# Designing a nanobody against a GIY-YIG nuclease family protein

Target, a GIY-YIG nuclease family protein: MSHHVYIVECSDGSLYTGYTTDVERRVAEHNAGTGAKYTRGRTPVELRHTETFESKGAALSREHEIKGLSRSRKEQLCE

Starting nanobody, numbered sequentially along the chain: QVQLVESGGGLVQAGGSLRLSCAASGRTGIVLEEGWFRQAPGKEREIVGAITRSSRITYYADSVRGRVTISRDYAQNTVYLQMNSLKPEDTAVYYCAASRRILIGKTPPVELYNYWGQGTQVTVSS

Predicted starting complex, target first:
Amino acid sequence: MSHHVYIVECSDGSLYTGYTTDVERRVAEHNAGTGAKYTRGRTPVELRHTETFESKGAALSREHEIKGLSRSRKEQLCE
Amino acid sequence: QVQLVESGGGLVQAGGSLRLSCAASGRTGIVLEEGWFRQAPGKEREIVGAITRSSRITYYADSVRGRVTISRDYAQNTVYLQMNSLKPEDTAVYYCAASRRILIGKTPPVELYNYWGQGTQVTVSS
């Protein structure tokens, strides 16, 4: 099973970081309004970055790390 | 960036078949959907079909339904458009496009695809 950390760009230009086992499903959930509280009201979202891990623990650690980055550092990941 | 390069276009007789290829390179991990579009002289660009990254969902325009199939080679990052029973009205420039969103659910709108190839000409003679 693959584990993914991702960044989406929201309709207001903000960046949201999350974890999922299925990036396609998760982006669809955000845009259907059944995703995270943060992204509701900020749709549509678009995928900007993904990283894939063999373990959930590694993915969750990386998600935490990315959430702590400045906007500028997150933008560098999306380049 | 995501780069898309179409190939496989050419001249074919009516009733014939042609397979178009779309090779993707660059940051392809952010692509969630790919589509094939076509544009005949003097007409607007129109969807032919689309496929999601997982290939779980496909869409085909009514004008080509039953005559085309979209498939994916994950190892080569390539999407194919197989066209059969070609008609003169299929003559157009065919474009591959990619989106960072899932657009299938209704007719995928052309303006929401983020990346485009340069196009490949298909000409169907009688």
């Amino acid at each position: 099973m693959s584990h993914h950390v991702y960044i989406v760009e929201c309709s207001d230009g903000s960046l949201y970081t999350g974890y999922t086992t299925d990036v396609e499903r998760r982006v669809a959930e955000h845009n259907a309004g059944t995703g995270a509280k943060y992204t509701r009201g900020r749709t549509p979202v678009e995928l900007r970055h993904t990283e894939t891990f063999e373990s959930k623990g590694a993915a969750l650690s990386r998600e935490h790390e990315i959430k702590g980055l400045s906007r500028s550092r997150k933008e560098q990941l999306c380049e | 960036q995501v780069q898309l390069v179409e190939s496989g276009g050419g001249l074919v007789q009516a009733g014939g078949s042609l397979r178009l290829s779309c090779a993707a390179s660059g940051r392809t991990g952010i692509v969630l959907e790919e589509g094939w579009f076509r544009q005949a002289p003097g007409k607007e660009r129109e969807i032919v079909g689309a496929i999601t990254r997982s290939s779980r969902i496909t869409y085909y325009a009514d004008s080509v339904r039953g005559r085309v199939t979209i498939s994916r080679d994950y190892a080569q990052n390539t999407v194919y458009l197989q066209m059969n029973s070609l008609k003169p009205e299929d003559t157009a420039v065919y474009y591959c496009a990619a989106s960072r969103r899932i657009l299938i659910g209704k007719t995928p709108p052309v303006e929401l695809y983020n990346y485009w190839g340069q196009g490949t000409q298909v000409t169907v003679s009688s």

All structures and effects on binding described here are a model's predictions, plausible but not measured.

## Design 1: Ile30Gln

What does Ile30Gln do in the nanobody's CDR1?

Result: The edit is predicted to be strongly deleterious. Ile30 rests against Leu47 and Arg48 on a target strand. Glutamine keeps touching Arg48 and hydrogen-bonds to its backbone, but leaves Leu47. The new polar contact probably cannot replace that hydrophobic packing, and the starting design remains the current lead.

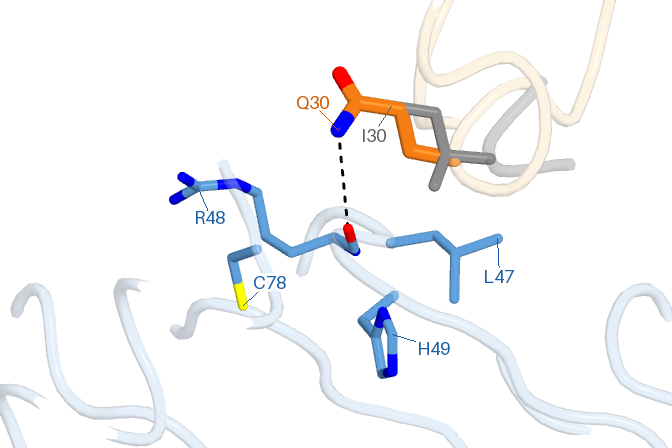
Ile30Gln beside target Leu47, Arg48, His49 and Cys78, with the old side chain gray, the new one orange and target residues blue. These views use one predicted model apiece and draw its polar contacts as dashes; only those that persist from model to model count as bonds in the text.

## Design 2: Thr52Phe

How does Thr52Phe fare in CDR2?

Result: It is predicted to be neutral and is not kept. The nanobody's Thr52 both touches and hydrogen-bonds to Glu24 on a target helix. Phenylalanine retains only the packing, and the salt bridge from nanobody Arg56 to target Asp22 also disappears. The ring's broad surface may offset these losses.

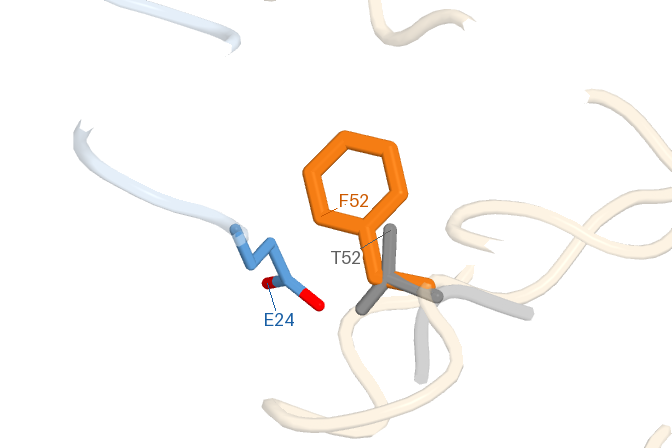
Thr52Phe beside target Glu24.

## Design 3: Val110Pro

What follows from Val110Pro in CDR3?

Result: The modelled interface improves, making this the current lead. Neither residue contacts the target consistently, so contacts do not explain the gain. Proline restricts the backbone and might steady the loop.

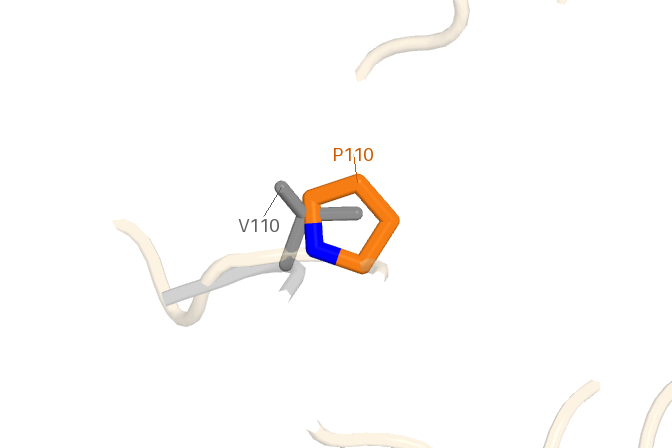
Val110Pro, with no target residue near enough to show.

## Design 4: Arg56Trp

What is the effect of Arg56Trp in CDR2?

Result: This is a predicted loss, and arginine stays. Arg56 pairs with Asp22 in a target loop, whereas uncharged tryptophan finds no lasting contact. Losing the salt bridge with nothing in return is a likely cause.

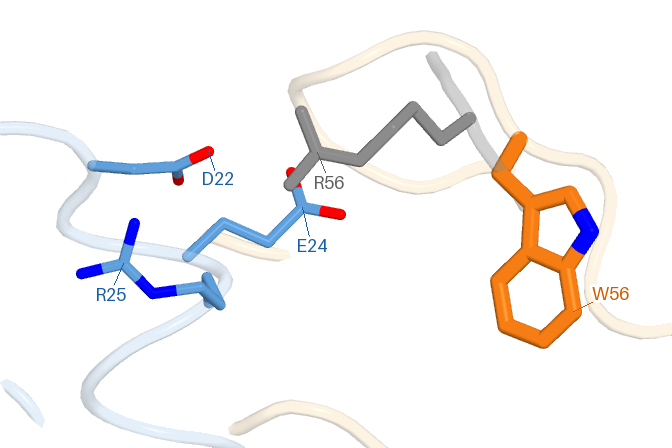
Arg56Trp near target Asp22, Glu24 and Arg25.

## Design 5: Ile30Ala and Arg53Tyr

What happens when Ile30Ala in CDR1 joins Arg53Tyr in CDR2?

Result: The modelled interface deteriorates sharply, and both edits are dropped. In the current lead, Ile30 lies against target Leu47, Arg48 and His49; little alanine only grazes the first two. Tyr53 preserves the backbone hydrogen bond to target Glu24, meets target His4, Val23 and Thr50, and hydrogen-bonds to the target's Thr52.

The nanobody shifts, however, and its Arg27 loses hydrogen bonds to target His49, Leu77 and Cys78. Either edit could be responsible.

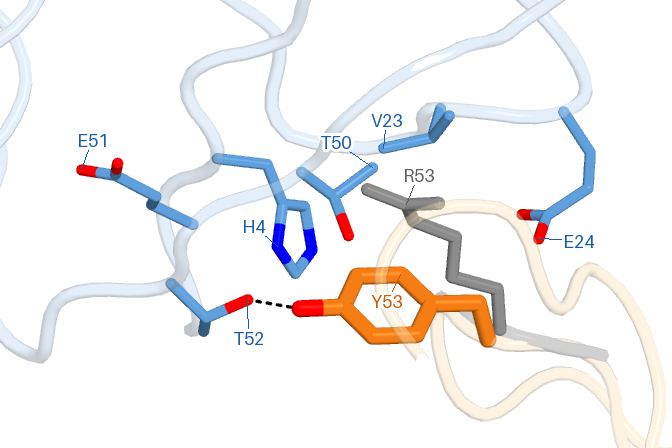
Arg53Tyr near target His4, Val23, Glu24, Thr50, Glu51 and Thr52, with the old binder laid onto the new pose.

## Design 6: Thr52Asn

How does CDR2 respond to Thr52Asn?

Result: A large predicted loss leaves the current lead unchanged. Threonine fits against target Glu24 and hydrogen-bonds to it, but with asparagine the nanobody cannot be placed reliably. Since phenylalanine was tolerated, close packing may count for more here than the ability to donate a hydrogen bond.

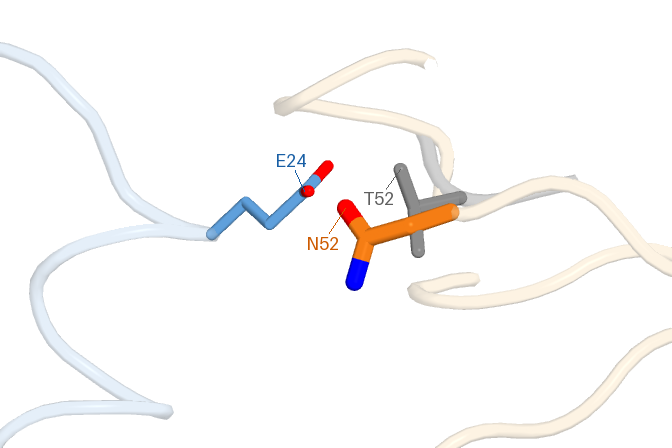
Thr52Asn beside target Glu24, with the variant laid onto the earlier design's pose.

## Design 7: Leu32Trp

What does Leu32Trp change in CDR1?

Result: Tryptophan is predicted to be highly deleterious and is discarded. Leu32 nestles between the target's helix, at Glu24 and Val27, and its strand, at Leu47. The variant has no dependable pose, perhaps because the large, rigid ring cannot fit this space.

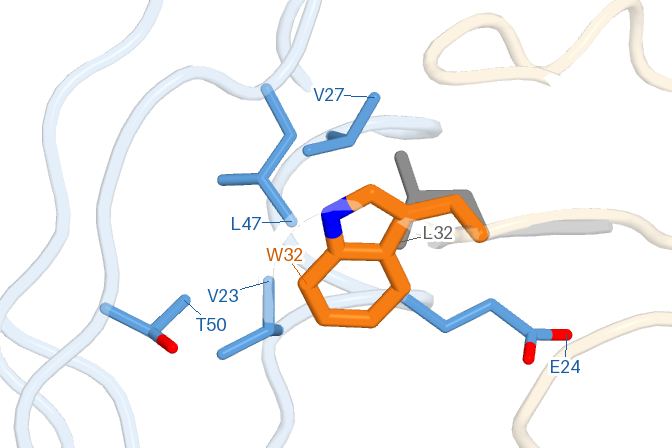
Leu32Trp among target Val23, Glu24, Val27, Leu47 and Thr50, with the variant laid onto the earlier design's pose.

## Design 8: Arg53Asn and Arg56Tyr

How do Arg53Asn and Arg56Tyr fare together in CDR2?

Result: The pair brings a large predicted loss, so both arginines stay. Arg53 bonds through its backbone to target Glu24, and Arg56 pairs with target Asp22. Removing two positive charges near these acids may weaken the attraction, but the variant's placement is uncertain and neither edit can be singled out.

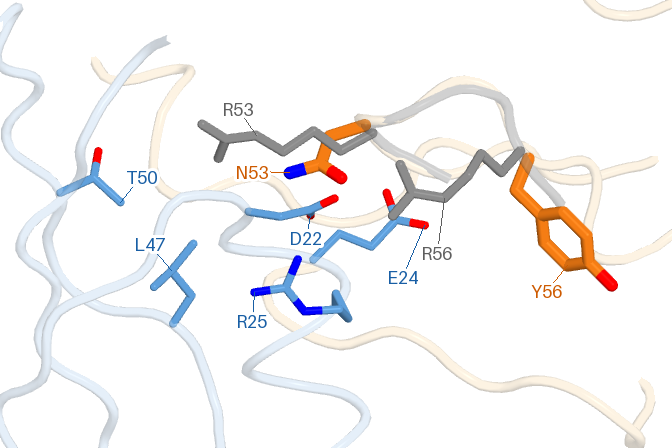
Arg53Asn and Arg56Tyr near target Asp22, Glu24, Arg25, Leu47 and Thr50, with the variant laid onto the earlier design's pose.

## Design 9: Leu32Ile

What comes of Leu32Ile in CDR1?

Result: The modelled interface deteriorates, though less than with tryptophan, and leucine stays. Isoleucine still touches target Glu24 and Val27 but misses Leu47, while nanobody Arg100 stops packing against target Glu46. Isoleucine is the same size as leucine but branches nearer the backbone, which suggests that this site selects for shape.

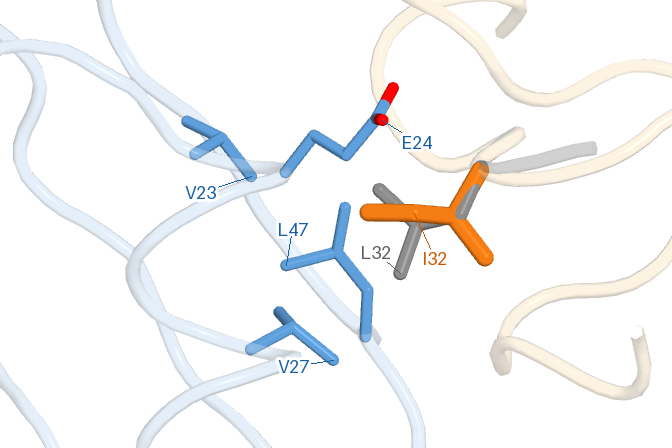
Leu32Ile among target Val23, Glu24, Val27 and Leu47.

## Design 10: Arg27Tyr

What does Arg27Tyr do in CDR1?

Result: It is predicted to be strongly deleterious and is not adopted. Arg27 hydrogen-bonds to target His49 and to the backbone of Arg48, Leu77, Cys78 and Glu79, linking the strand with the target's C-terminal end. Tyrosine merely brushes target Thr50, the pose moves, and the nanobody's Arg56 salt bridge breaks. A single hydroxyl seems a poor substitute for arginine's several hydrogen-bond donors.

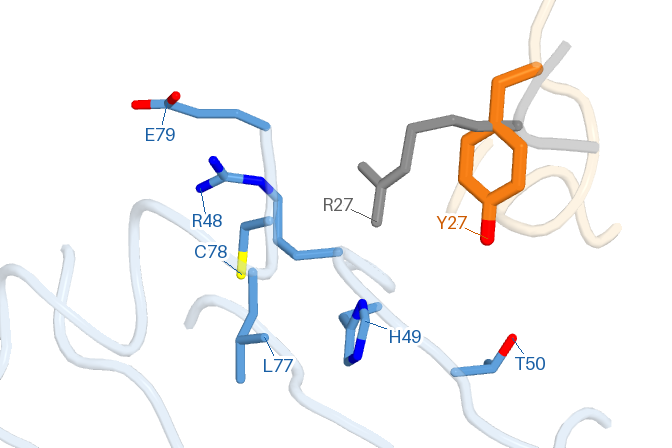
Arg27Tyr near target Arg48, His49, Thr50, Leu77, Cys78 and Glu79.

## Design 11: Ile102Arg

How does Ile102Arg affect the design from CDR3?

Result: The predicted loss is large, and the current lead stands. Ile102 covers Glu24, Val27 and Ala28 on the target helix. Arginine could in principle pair with the glutamate, yet no reliable pose emerges. A long, charged side chain probably suits this largely nonpolar patch poorly.

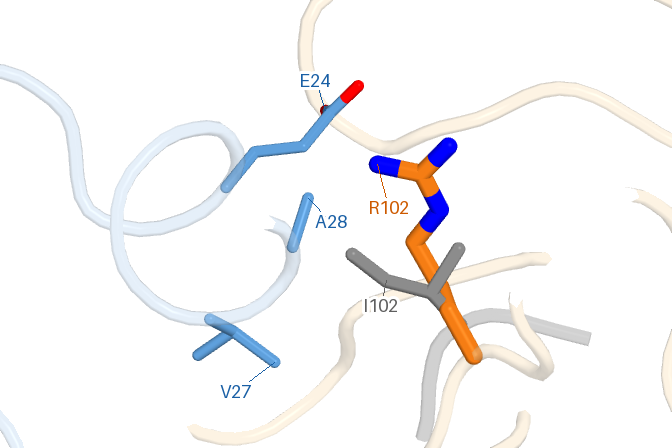
Ile102Arg beside target Glu24, Val27 and Ala28, with the variant laid onto the earlier design's pose.

## Design 12: Arg27Ile

What follows from Arg27Ile in CDR1?

Result: The modelled interface deteriorates severely, so Arg27 is retained. Isoleucine makes none of arginine's hydrogen bonds and has no stable target contact. The nanobody moves, parting its Arg53, Arg56 and Ile102 from target Glu24, Asp22 and Val27, respectively. Both replacements of Arg27 shift the pose, suggesting that it anchors the whole nanobody.

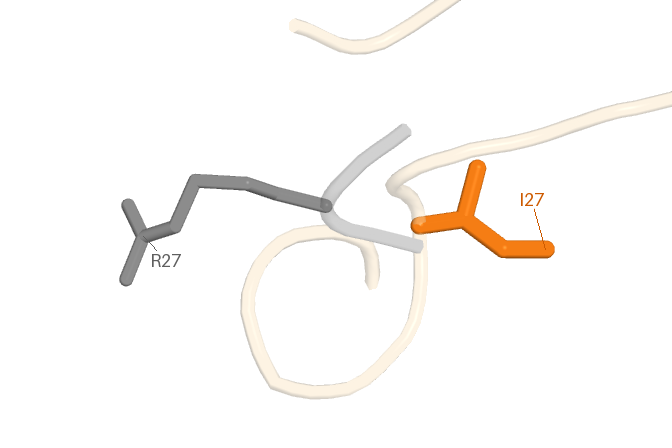
Arg27Ile, with the old binder laid onto the new pose and no target residue near enough to show.

## Design 13: Thr52Val

What is the effect of Thr52Val in CDR2?

Result: Valine is predicted to be very deleterious and is set aside. It swaps threonine's hydroxyl for a methyl, loses the hydrogen bond to target Glu24 and scarcely touches that residue. Nanobody Ser54 and Arg100 gain contacts, but Arg53, Arg56 and Ile102 lose their links to target Glu24, Asp22 and Val27. Unlike phenylalanine, valine may be too small to compensate through packing.

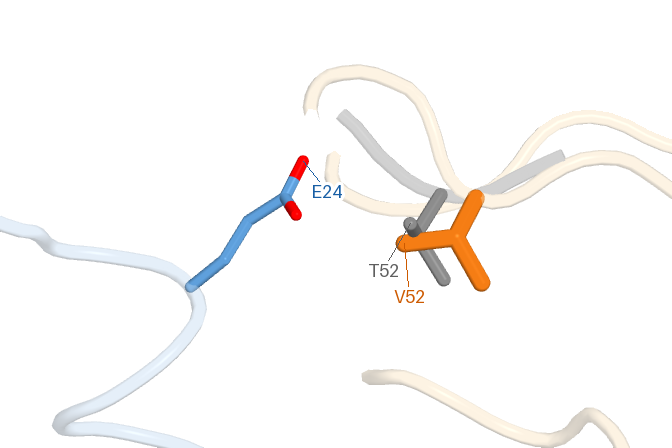
Thr52Val beside target Glu24.

## Design 14: Ile57Glu

How does Ile57Glu fare in CDR2?

Result: The edit is predicted to be beneficial and joins Val110Pro in the current lead. Position 57 makes no sustained target contact before or after, so the contacts offer no explanation.

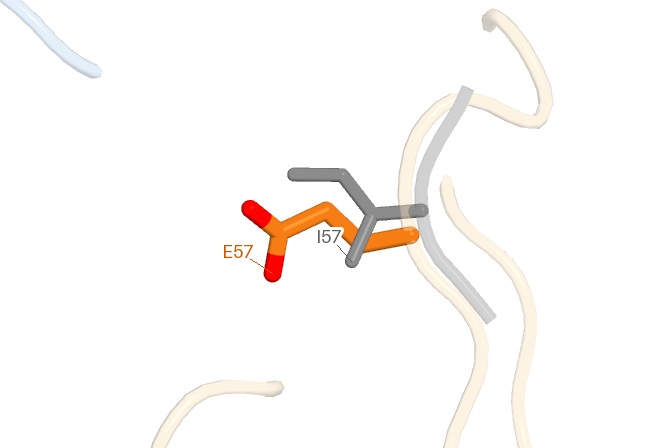
Ile57Glu, with no target residue near enough to show.

## Design 15: Glu34Thr and Lys106Gly

What happens when Glu34Thr in CDR1 is combined with Lys106Gly in CDR3?

Result: A predicted gain carries both edits into the current lead. Each replaces a charged side chain with a smaller, uncharged residue, and neither position engages the target steadily in either form. Any effect is presumably indirect and cannot be credited to one edit.

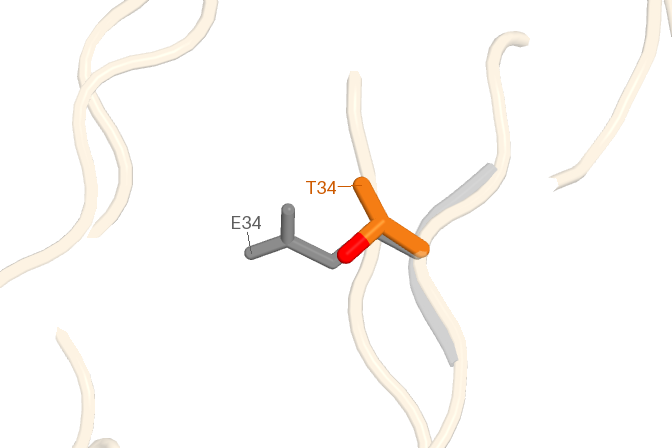
Glu34Thr, with no target residue near enough to show.

## Design 16: Arg56Asn and Arg100Val

What do Arg56Asn in CDR2 and Arg100Val in CDR3 do together?

Result: The modelled interface deteriorates greatly, and neither edit is kept. Arg100 lies along target Glu46, Leu47 and Arg48, forming a salt bridge with Glu46 and a backbone-to-backbone hydrogen bond with Leu47, despite the like charge of Arg48 nearby. Val100 holds none of these contacts, and Asn56 gives up the pairing with target Asp22. Both losses plausibly contribute, but their shares are unknown.

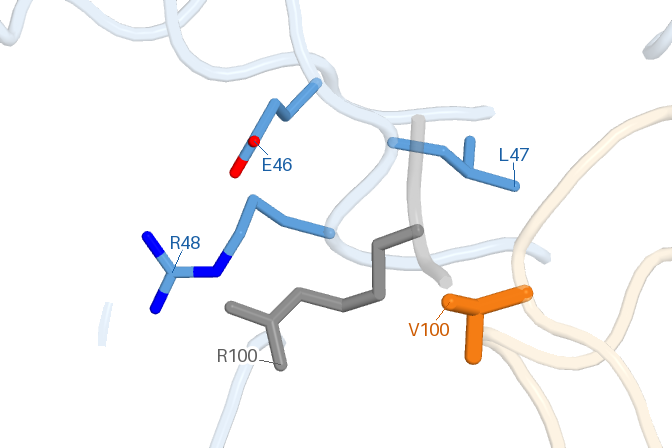
Arg100Val beside target Glu46, Leu47 and Arg48.

## The final design

Design 15 is the best overall, carrying Glu34Thr, Ile57Glu, Lys106Gly and Val110Pro. Its interface is confidently modelled and represents a large predicted gain over the start.

Final sequence: QVQLVESGGGLVQAGGSLRLSCAASGRTGIVLETGWFRQAPGKEREIVGAITRSSRETYYADSVRGRVTISRDYAQNTVYLQMNSLKPEDTAVYYCAASRRILIGGTPPPELYNYWGQGTQVTVSS

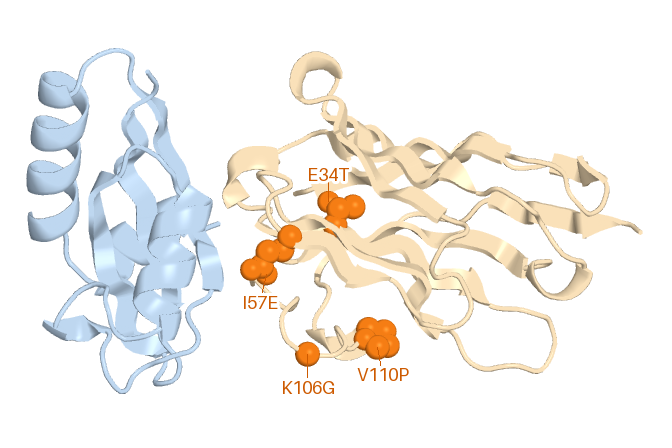
The final complex, with the target pale blue, the nanobody pale orange and side chains that differ from the start as orange spheres.

## What this target wants from a binder

Along the target's strand and C-terminal end, the predictions favor arginine at nanobody position 27, whose reach and hydrogen-bond donors suit His49 and the nearby backbone. Arg100 pairs with target Glu46 and Arg101 rests on Pro44 and Glu46, though neither arginine was edited alone.

On the target's nonpolar patch of Val27, Ala28 and Leu47, they favor well-fitted aliphatic side chains: Ile30, Leu32 and Ile102. Avoid glutamine at 30, tryptophan or isoleucine at 32, and arginine at 102.

Around target Glu24, the modelled designs use hydrogen bonds from nanobody Thr52, Ser54 and the backbone of Arg53, with positively charged Arg56 facing target Asp22. Position 52 tolerates phenylalanine, but asparagine and valine are best avoided.

Overall, the predictions favor preserving these contact residues and exploring loop positions that lie off the interface, where every predicted gain arose.